# Tuning an antibody against the MPN domain of Clos_1766

A phenylalanine on a strand, with polar and acidic loops nearby, marks this site on the MPN domain of UPF0758 protein Clos_1766 from Alkaliphilus oremlandii. Every structure and outcome here comes from computer prediction rather than an assay.

Target: KIKGPDDVSNLLMEEMRYLNKEIFNILLLTTKHDIIAIENISVGSLNASIVHPREVFNRAIKRSSSAIILAHNHPSGDPNPSGEDINITKRLIEAGNIIGISVLDHIIIGDGVYFSMKEHKLI

Starting Fv: VH: QVQLVQSGAEVKKPGASVKVSCKAFGYTFTDHPMHWVRQAPGQGLEWVGWIRLGSGRTNYAQKFQGRVTMTRDTSISTAYMELSRLRSDDTAVYYCARHARSVHAFDIWGQGTMVTVSS VL: DIQMTQSPSSVSASVGDRVTIACRASESVIILLNWYQQRPGKAPQLLIYAASRLASGVPSRFSGSGSGTDFTLTINSLQPEDFATYYCQQMSKPPYTFGGGTKLEIK

Co-folded model of the target and the binder:
């Protein structure tokens, strides 16, 4: 069960902090925010054409998800979001609102530290 | 109790090097990048650089490239900043500051180490 | 590098006053702007992060606002312990630069 961004970090930090490529994952959640699955959407540099609502929500719909959380790492160890990270997130939130599957947060994993877009009020 | 304890004051001559230590207590050392910030007497704060303590990767402000080296010893939870070819305008208090785990800011600072460079 | 400009460089005010300090970035930092308080002879302490979020233990008389390039720190009902120097810091991209500081003196 996910109660906040620290739970996502506790789950993903050790798997993602040392990776040498950007890995974009989604956490698929029930209405009570229990984890249904964690699925990989892309490997390598992130952009809107690769991390597309079609790809993300296809996975979420197939798993009957109520909500999702986005997570990716920065190989540099710096959890600071890029402009592209923010743009991709906003696009997915819009799609989720239409589809009825909420995007709750986007967590960026650095080297022991993380950045929650919701906690920092970027979303 | 979370804290950062720095090494004692140093007096150096121009051209010398100084190595300041910063020992972490009360938390998992490698989960928090370490920043170094300096403050010349009567002046403001100046970011020197940072080290990701898990990987060991560093970035330095351009002003310090070629003169600063940041390292760590994870076995004793200690970060180091070494500044070489010292000049009188390097006289400052040098702080270590930890990057908070979930907040993009420096939440815990060391007490500061005064480095005086005089001829 | 992103340059951070604070104004005023010093301000003199009385206990109970409302004080506002400005910070301007040379390019957008979105909301990735922190405020630190430094009391004389002490290390800085985190006051506000993400432009408007109070750090743990910070009194509610402190508030922050702004986005993009223009930010403010406001202290409502100034207390004697607020006599300090205040620094803004951008965290949008390295080097993570600080403003020049604003010294708050009590009349």
């Amino acid at each position: 069960k996910i109660k906040g961004p620290d739970d996502v970090s506790n789950l993903l930090m050790e798997e993602m902090r040392y990776l040498n490529k950007e890995i974009f994952n989604i956490l698929l959640l029930t209405t009570k925010h229990d984890i249904i699955a964690i699925e990989n959407i892309s490997v390598g540099s992130l952009n809107a054409s690769i991390v597309h609502p079609r790809e993300v929500f296809n996975r979420a719909i197939k798993r009957s998800s109520s909500a999702i959380i986005l997570a990716h790492n920065h190989p540099s160890g710096d959890p600071n979001p890029s402009g592209e990270d923010i743009n991709i997130t906003k696009r997915l939130i819009e799609a989720g609102n239409i589809i009825g599957i909420s995007v709750l947060d986007h967590i960026i994993i650095g080297d022991g530290v993380y950045f929650s877009m919701k906690e920092h009020k970027l979303i | 109790q979370v804290q950062l304890v720095q090494s004692g004051a140093e007096v150096k001559k121009p051209g010398a090097s100084v190595k300041v230590s910063c020992k972490a207590f009360g938390y998992t050392f490698t989960d928090h990048p370490m920043h170094w910030v300096r403050q010349a007497p009567g002046q403001g704060l100046e970011w020197v650089g940072w080290i990701r303590l898990g990987s060991g990767r560093t970035n330095y402000a351009q002003k310090f490239q070629g003169r600063v080296t940041m390292t760590r010893d994870t076995s004793i939870s200690t970060a180091y900043m070494e500044l070489s070819r010292l000049r009188s305008d390097d006289t400052a208090v040098y702080y270590c500051a930890r990057h908070a785990r979930s907040v993009h800011a420096f939440d815990i600072w060391g007490q500061g180490t005064m480095v005086t460079v005089s001829s | 590098d992103i340059q951070m400009t604070q104004s005023p460089s010093s301000v003199s005010a009385s206990v109970g006053d409302r004080v506002t300090i400005a910070c301007r970035a040379s390019e957008s930092v979105i909301i990735l702007l922190n405020w630190y308080q430094q009391r004389p002879g002490k290390a800085p302490q985190l006051l506000i992060y993400a432009a408007s979020r109070l750090a743990s233990g910070v009194p509610s008389r402190f508030s922050g606002s702004g986005s993009g390039t223009d930010f403010t720190l406001t202290i409502n009902s100034l207390q004697p312990e607020d006599f300090a120097t205040y620094y803004c810091q951008q965290m949008s991209k390295p080097p993570y630069t600080f403003g020049g500081g604003t010294k708050l003196e009590i009349k």

H: and L: mark the antibody's heavy and light chains, each numbered sequentially. Residues without a prefix belong to the target.

## The heavy-chain loops and their light-chain neighbours

The first design is H:R57K + H:V103H. In CDR-H2, H:R57 hydrogen-bonds to the P75 backbone, while H:V103 in CDR-H3 grazes H120. The pair is predicted to bind better and carries forward. Lysine keeps the bond, histidine brushes E119 and H120, and H:H104 loses its backbone bond to H120. These contacts don't explain the gain.

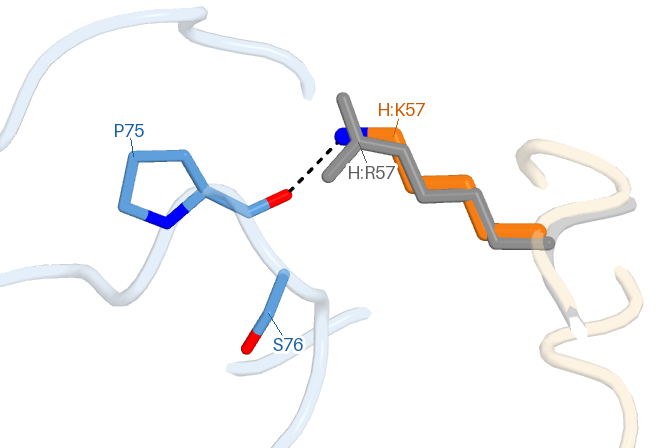
H:R57K beside P75 and S76, with the old side chain gray, the new one orange and target residues blue. In every panel, a dashed line is a polar contact in that particular model; some don't hold up in repeat predictions, and the text doesn't count them.

Next, H:T30Q + L:I30W changes a CDR-H1 threonine whose backbone bonds to R17 and a CDR-L1 isoleucine that just reaches I86 and L122. It is predicted to bind worse than the best design so far and is dropped. Glutamine retains the backbone bond and tryptophan rests against I86, so the cause is unclear.

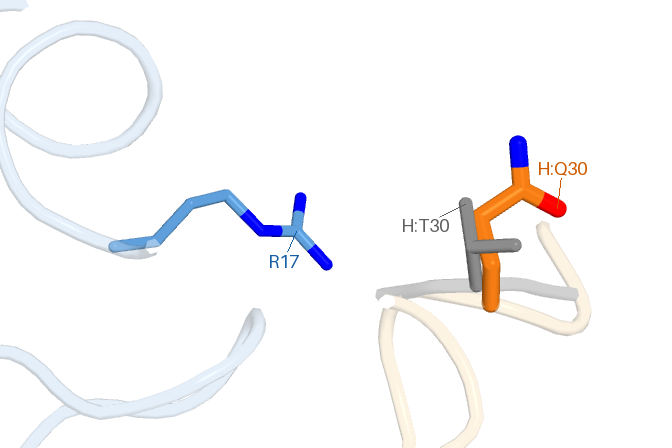
H:T30Q next to R17.

H:P33Y + H:R101Y + L:Y96K spans three loops. H:P33 sits against V113, and L:Y96 hydrogen-bonds to D78. H:R101 bonds to S9, N10 and the G112 backbone, and both leans on Y114 and pairs with its backbone. This design is predicted to bind far worse, with no reliable placement on the target. Losing arginine's polar network is a plausible cause, but any of the mutations could contribute.

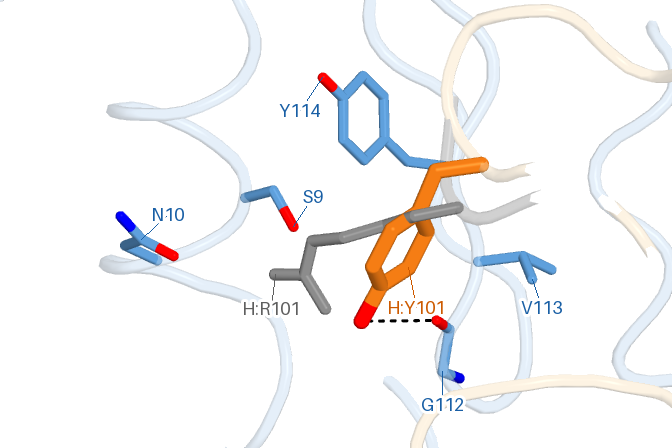
H:R101Y with S9, N10, G112, V113 and Y114.

H:H99I + H:R101Y replaces the same arginine along with a CDR-H3 histidine lightly touching V113. Again the antibody is predicted to bind far worse, and its position is too uncertain to read contacts. Suspicion falls on the shared tyrosine, whose rigid ring cannot donate hydrogen bonds as widely as arginine, though it is never tested alone.

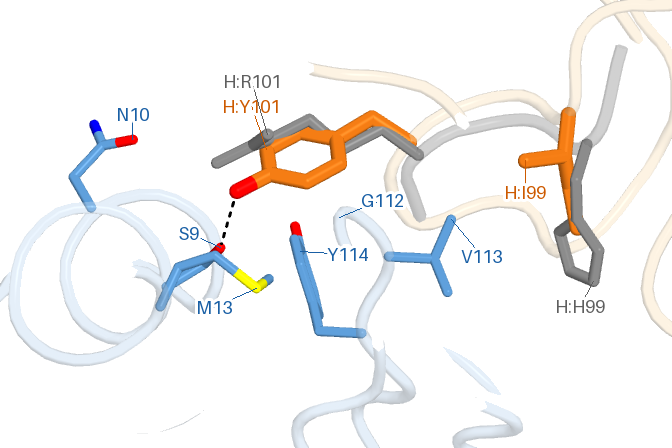
H:R101Y and H:H99I near S9, N10, M13 and G112 through Y114.

## CDR-H3 and the surface around N80 and F115

In H:R52L + H:H104D, the outgoing CDR-H2 arginine bonds to the S76 backbone and lies against G77 and D111. The histidine bonds to N80 and nestles against N80 and F115. The result is predicted to bind worse. Leucine keeps the packing without the S76 bond, and H:R101 loses its bonds to S9 and G112. Aspartate still bonds to N80 but gives up F115 and sits near D78, where charge repulsion probably costs it.

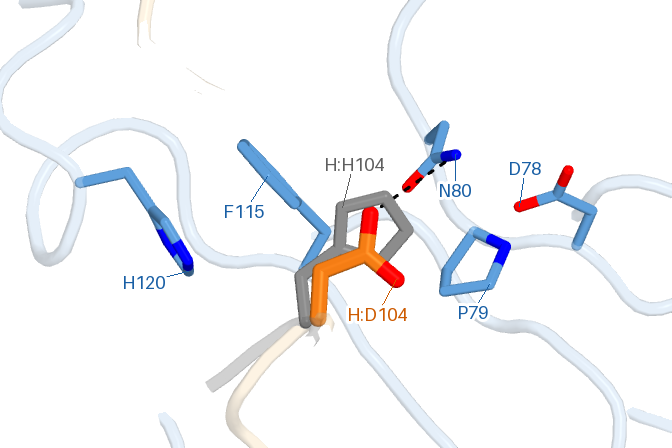
H:H104D among D78, P79, N80, F115 and H120.

H:R101Q + H:H104Y alters both the arginine reaching S9 and N10 and the histidine on N80 and F115. It too is predicted to bind worse. Tyrosine bonds to D78 instead of N80 and covers P79, N80 and F115. Glutamine preserves the bonds to the G112 and Y114 backbones but loses S9, N10 and the packing against Y114, suggesting that it is too short.

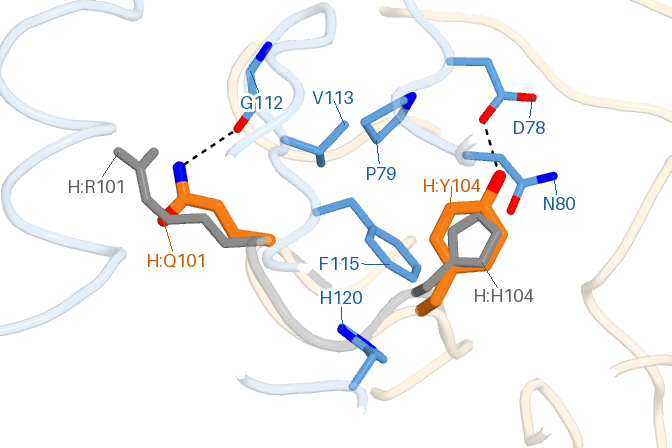
H:H104Y and H:R101Q with D78 through N80, G112, V113 and F115.

H:S102H + H:H104N exchanges a serine resting on Y114 and that same histidine. Predicted binding is about unchanged, so neither mutation is kept. Asparagine reproduces the N80 and F115 contacts, and H:H102 adds bonds to E119 and H120. Losses elsewhere, including H:R101's packing against Y114, may cancel the benefit.

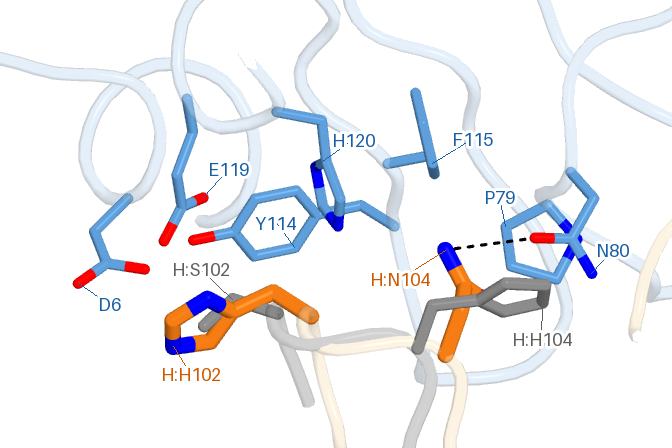
H:H104N and H:S102H near N80, Y114, F115, E119 and H120.

H:R52L + H:H104P + L:S92L revisits the arginine bonded to S76 and the histidine on N80 and F115, adding a CDR-L3 serine whose backbone bonds to N80. This combination is predicted to bind better and becomes the best design so far. Proline touches F115, H:L52 stays on G77 and D111, and the backbones of L:M91 and L:L92 bond to N80. Since H:R52L also appeared in a losing design, its partners seem to make the difference. Proline may stiffen CDR-H3 while keeping negative charge away from D78.

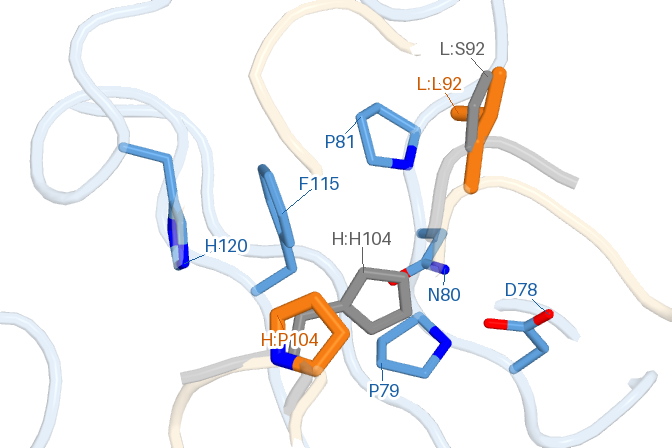
H:H104P and L:S92L with D78 through P81, F115 and H120.

## Around R17 and Y18, and across the interface

H:D31Q + H:P104L replaces the proline on F115 and a CDR-H1 aspartate that forms a salt bridge with R17, despite lying near E14. The design is predicted to bind far worse. Glutamine only skims R17, G112 and V113. Leucine contacts P79, N80 and F115, while H:W50 slips off D78. The lost salt bridge, a looser CDR-H3 or both could be responsible.

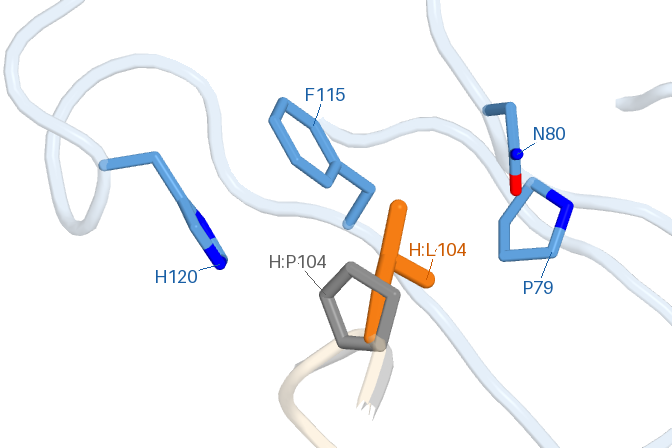
H:P104L beside P79, N80, F115 and H120.

H:G54H + L:P94R enlarges two residues in marginal contact, the glycine with R17, Y18 and D111, and the proline with D78. It is predicted to bind about equally well and is not retained. Histidine packs and hydrogen-bonds with Y18, and arginine forms a salt bridge with D78. However, H:S55 loses its bonds to D111, so the gains may simply be traded away.

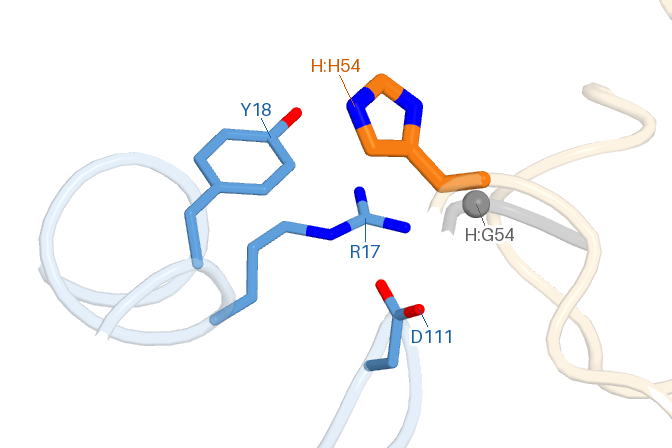
H:G54H near R17, Y18 and D111.

With H:T30D + L:I31Y, the affected contacts are threonine's backbone bond to R17 and isoleucine's packing against H120. This pair is predicted to bind worse. Aspartate keeps the backbone bond without gaining a salt bridge, and tyrosine lies against K121 instead of H120. Added charge without a partner, or too much bulk in CDR-L1, may be the cost.

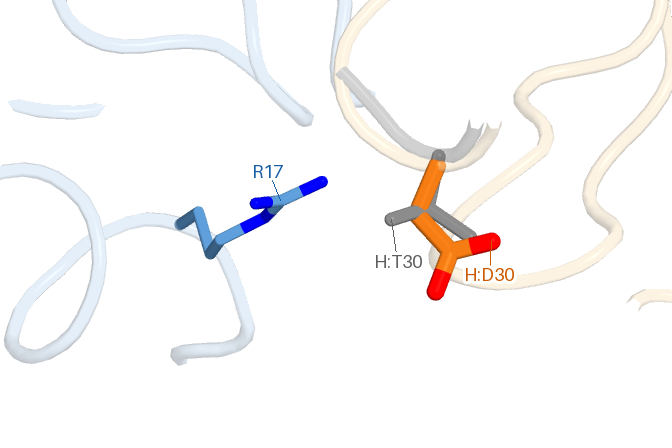
H:T30D next to R17.

## CDR-H2 and the loop from P75 to D78

H:L52F + L:M91S changes the leucine on G77 and D111 and the methionine whose backbone bonds to N80. It is predicted to bind better, and both mutations join the best design so far. Phenylalanine extends the packing to D78, while serine preserves the backbone bond. A flat ring plausibly suits the exposed backbone around G77, though serine's share cannot be separated.

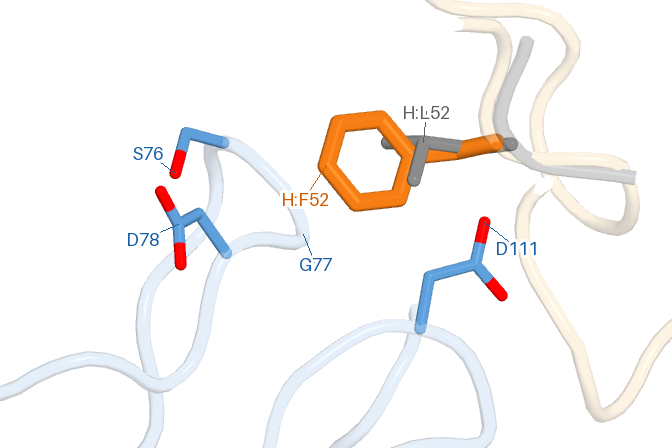
H:L52F with S76, G77, D78 and D111.

In H:K57R + H:H103E + H:P104G, the outgoing lysine bonds to the P75 backbone, the histidine grazes Y114 and H120, and the proline now rests on N80 and F115. The design is predicted to bind far worse. Arginine keeps the P75 bond, but neither glutamate nor glycine holds a steady contact. Lost packing and a floppier CDR-H3 are likely contributors.

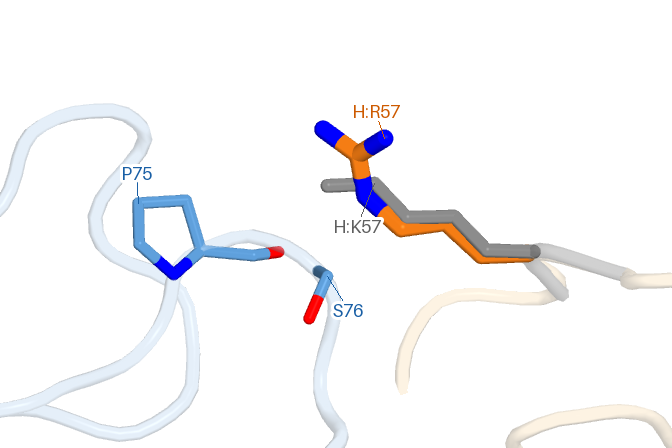
H:K57R beside P75 and S76.

H:S55H + L:S91L swaps a serine that touches Y18 and bonds to D111, and another whose backbone bonds to N80. Predicted binding stays about level, and the serines remain. Histidine gains bonds to the P75 and S76 backbones but gives up the side-chain bond to D111, apparently an even exchange. Leucine keeps the backbone bond to N80.

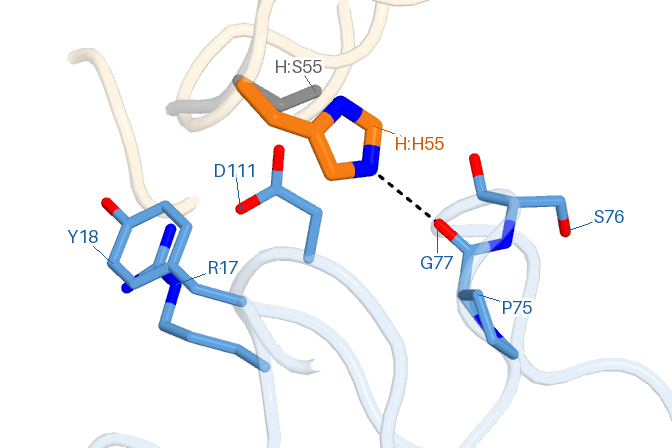
H:S55H among R17, Y18, P75, S76, G77 and D111.

## The strand at Y114 and F115

H:R101L + L:L32M replaces the arginine bonded to S9 and the G112 and Y114 backbones, plus a CDR-L1 leucine on F115. It is predicted to bind worse and is dropped. Methionine still meets F115, but H:L101 retains only the backbone pairing with Y114. The likeliest reason is that leucine's side chain cannot hydrogen-bond.

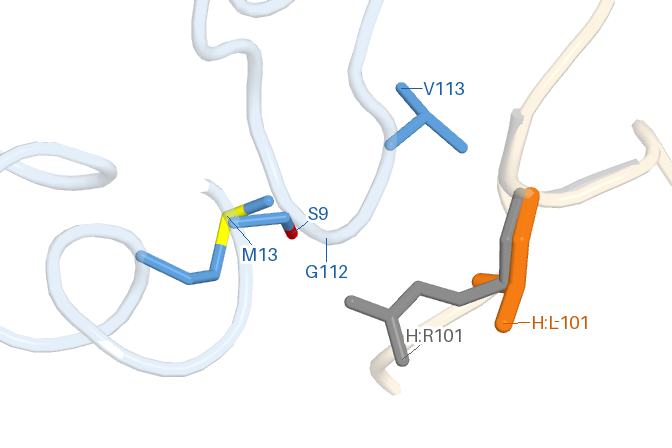
H:R101L with S9, M13, G112 and V113.

## The whole interface

The overall best design carries H:R52F + H:R57K + H:V103H + H:H104P + L:M91S + L:S92L. It is predicted to bind far better than the start, with a confidently modelled interface.

Final Fv: VH: QVQLVQSGAEVKKPGASVKVSCKAFGYTFTDHPMHWVRQAPGQGLEWVGWIFLGSGKTNYAQKFQGRVTMTRDTSISTAYMELSRLRSDDTAVYYCARHARSHPAFDIWGQGTMVTVSS VL: DIQMTQSPSSVSASVGDRVTIACRASESVIILLNWYQQRPGKAPQLLIYAASRLASGVPSRFSGSGSGTDFTLTINSLQPEDFATYYCQQSLKPPYTFGGGTKLEIK

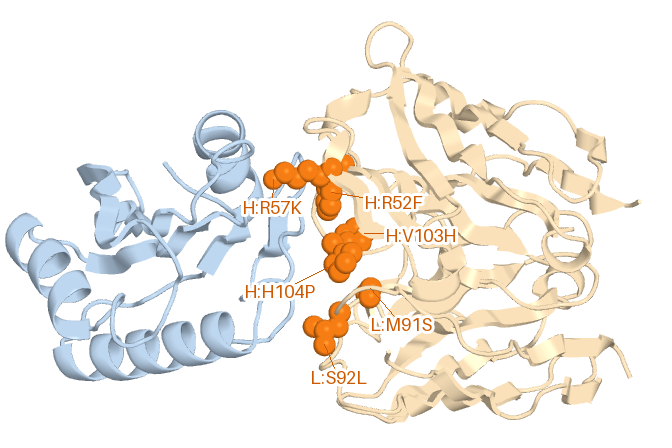
The final complex, with the target pale blue, the antibody pale orange and the mutated side chains as orange spheres.

The predictions favor a long hydrogen-bond donor, H:R101, reaching S9 and G112, and an acid, H:D31, facing R17. They favor nonpolar packing from H:P104 and L:L32 around F115, and the ring of H:F52 over G77, D78 and D111. N80 is held through the backbones of L:S91 and L:L92, a contact that survives side-chain changes.

Because the mutations came in groups, these individual preferences are inferences. On that footing, avoid replacing H:R101, breaking the R17 salt bridge, putting aspartate, leucine or glycine in place of H:P104, or adding large aromatics at L:I30 and L:I31. Extra contacts alone are a poor guide, since they often come at the expense of existing ones.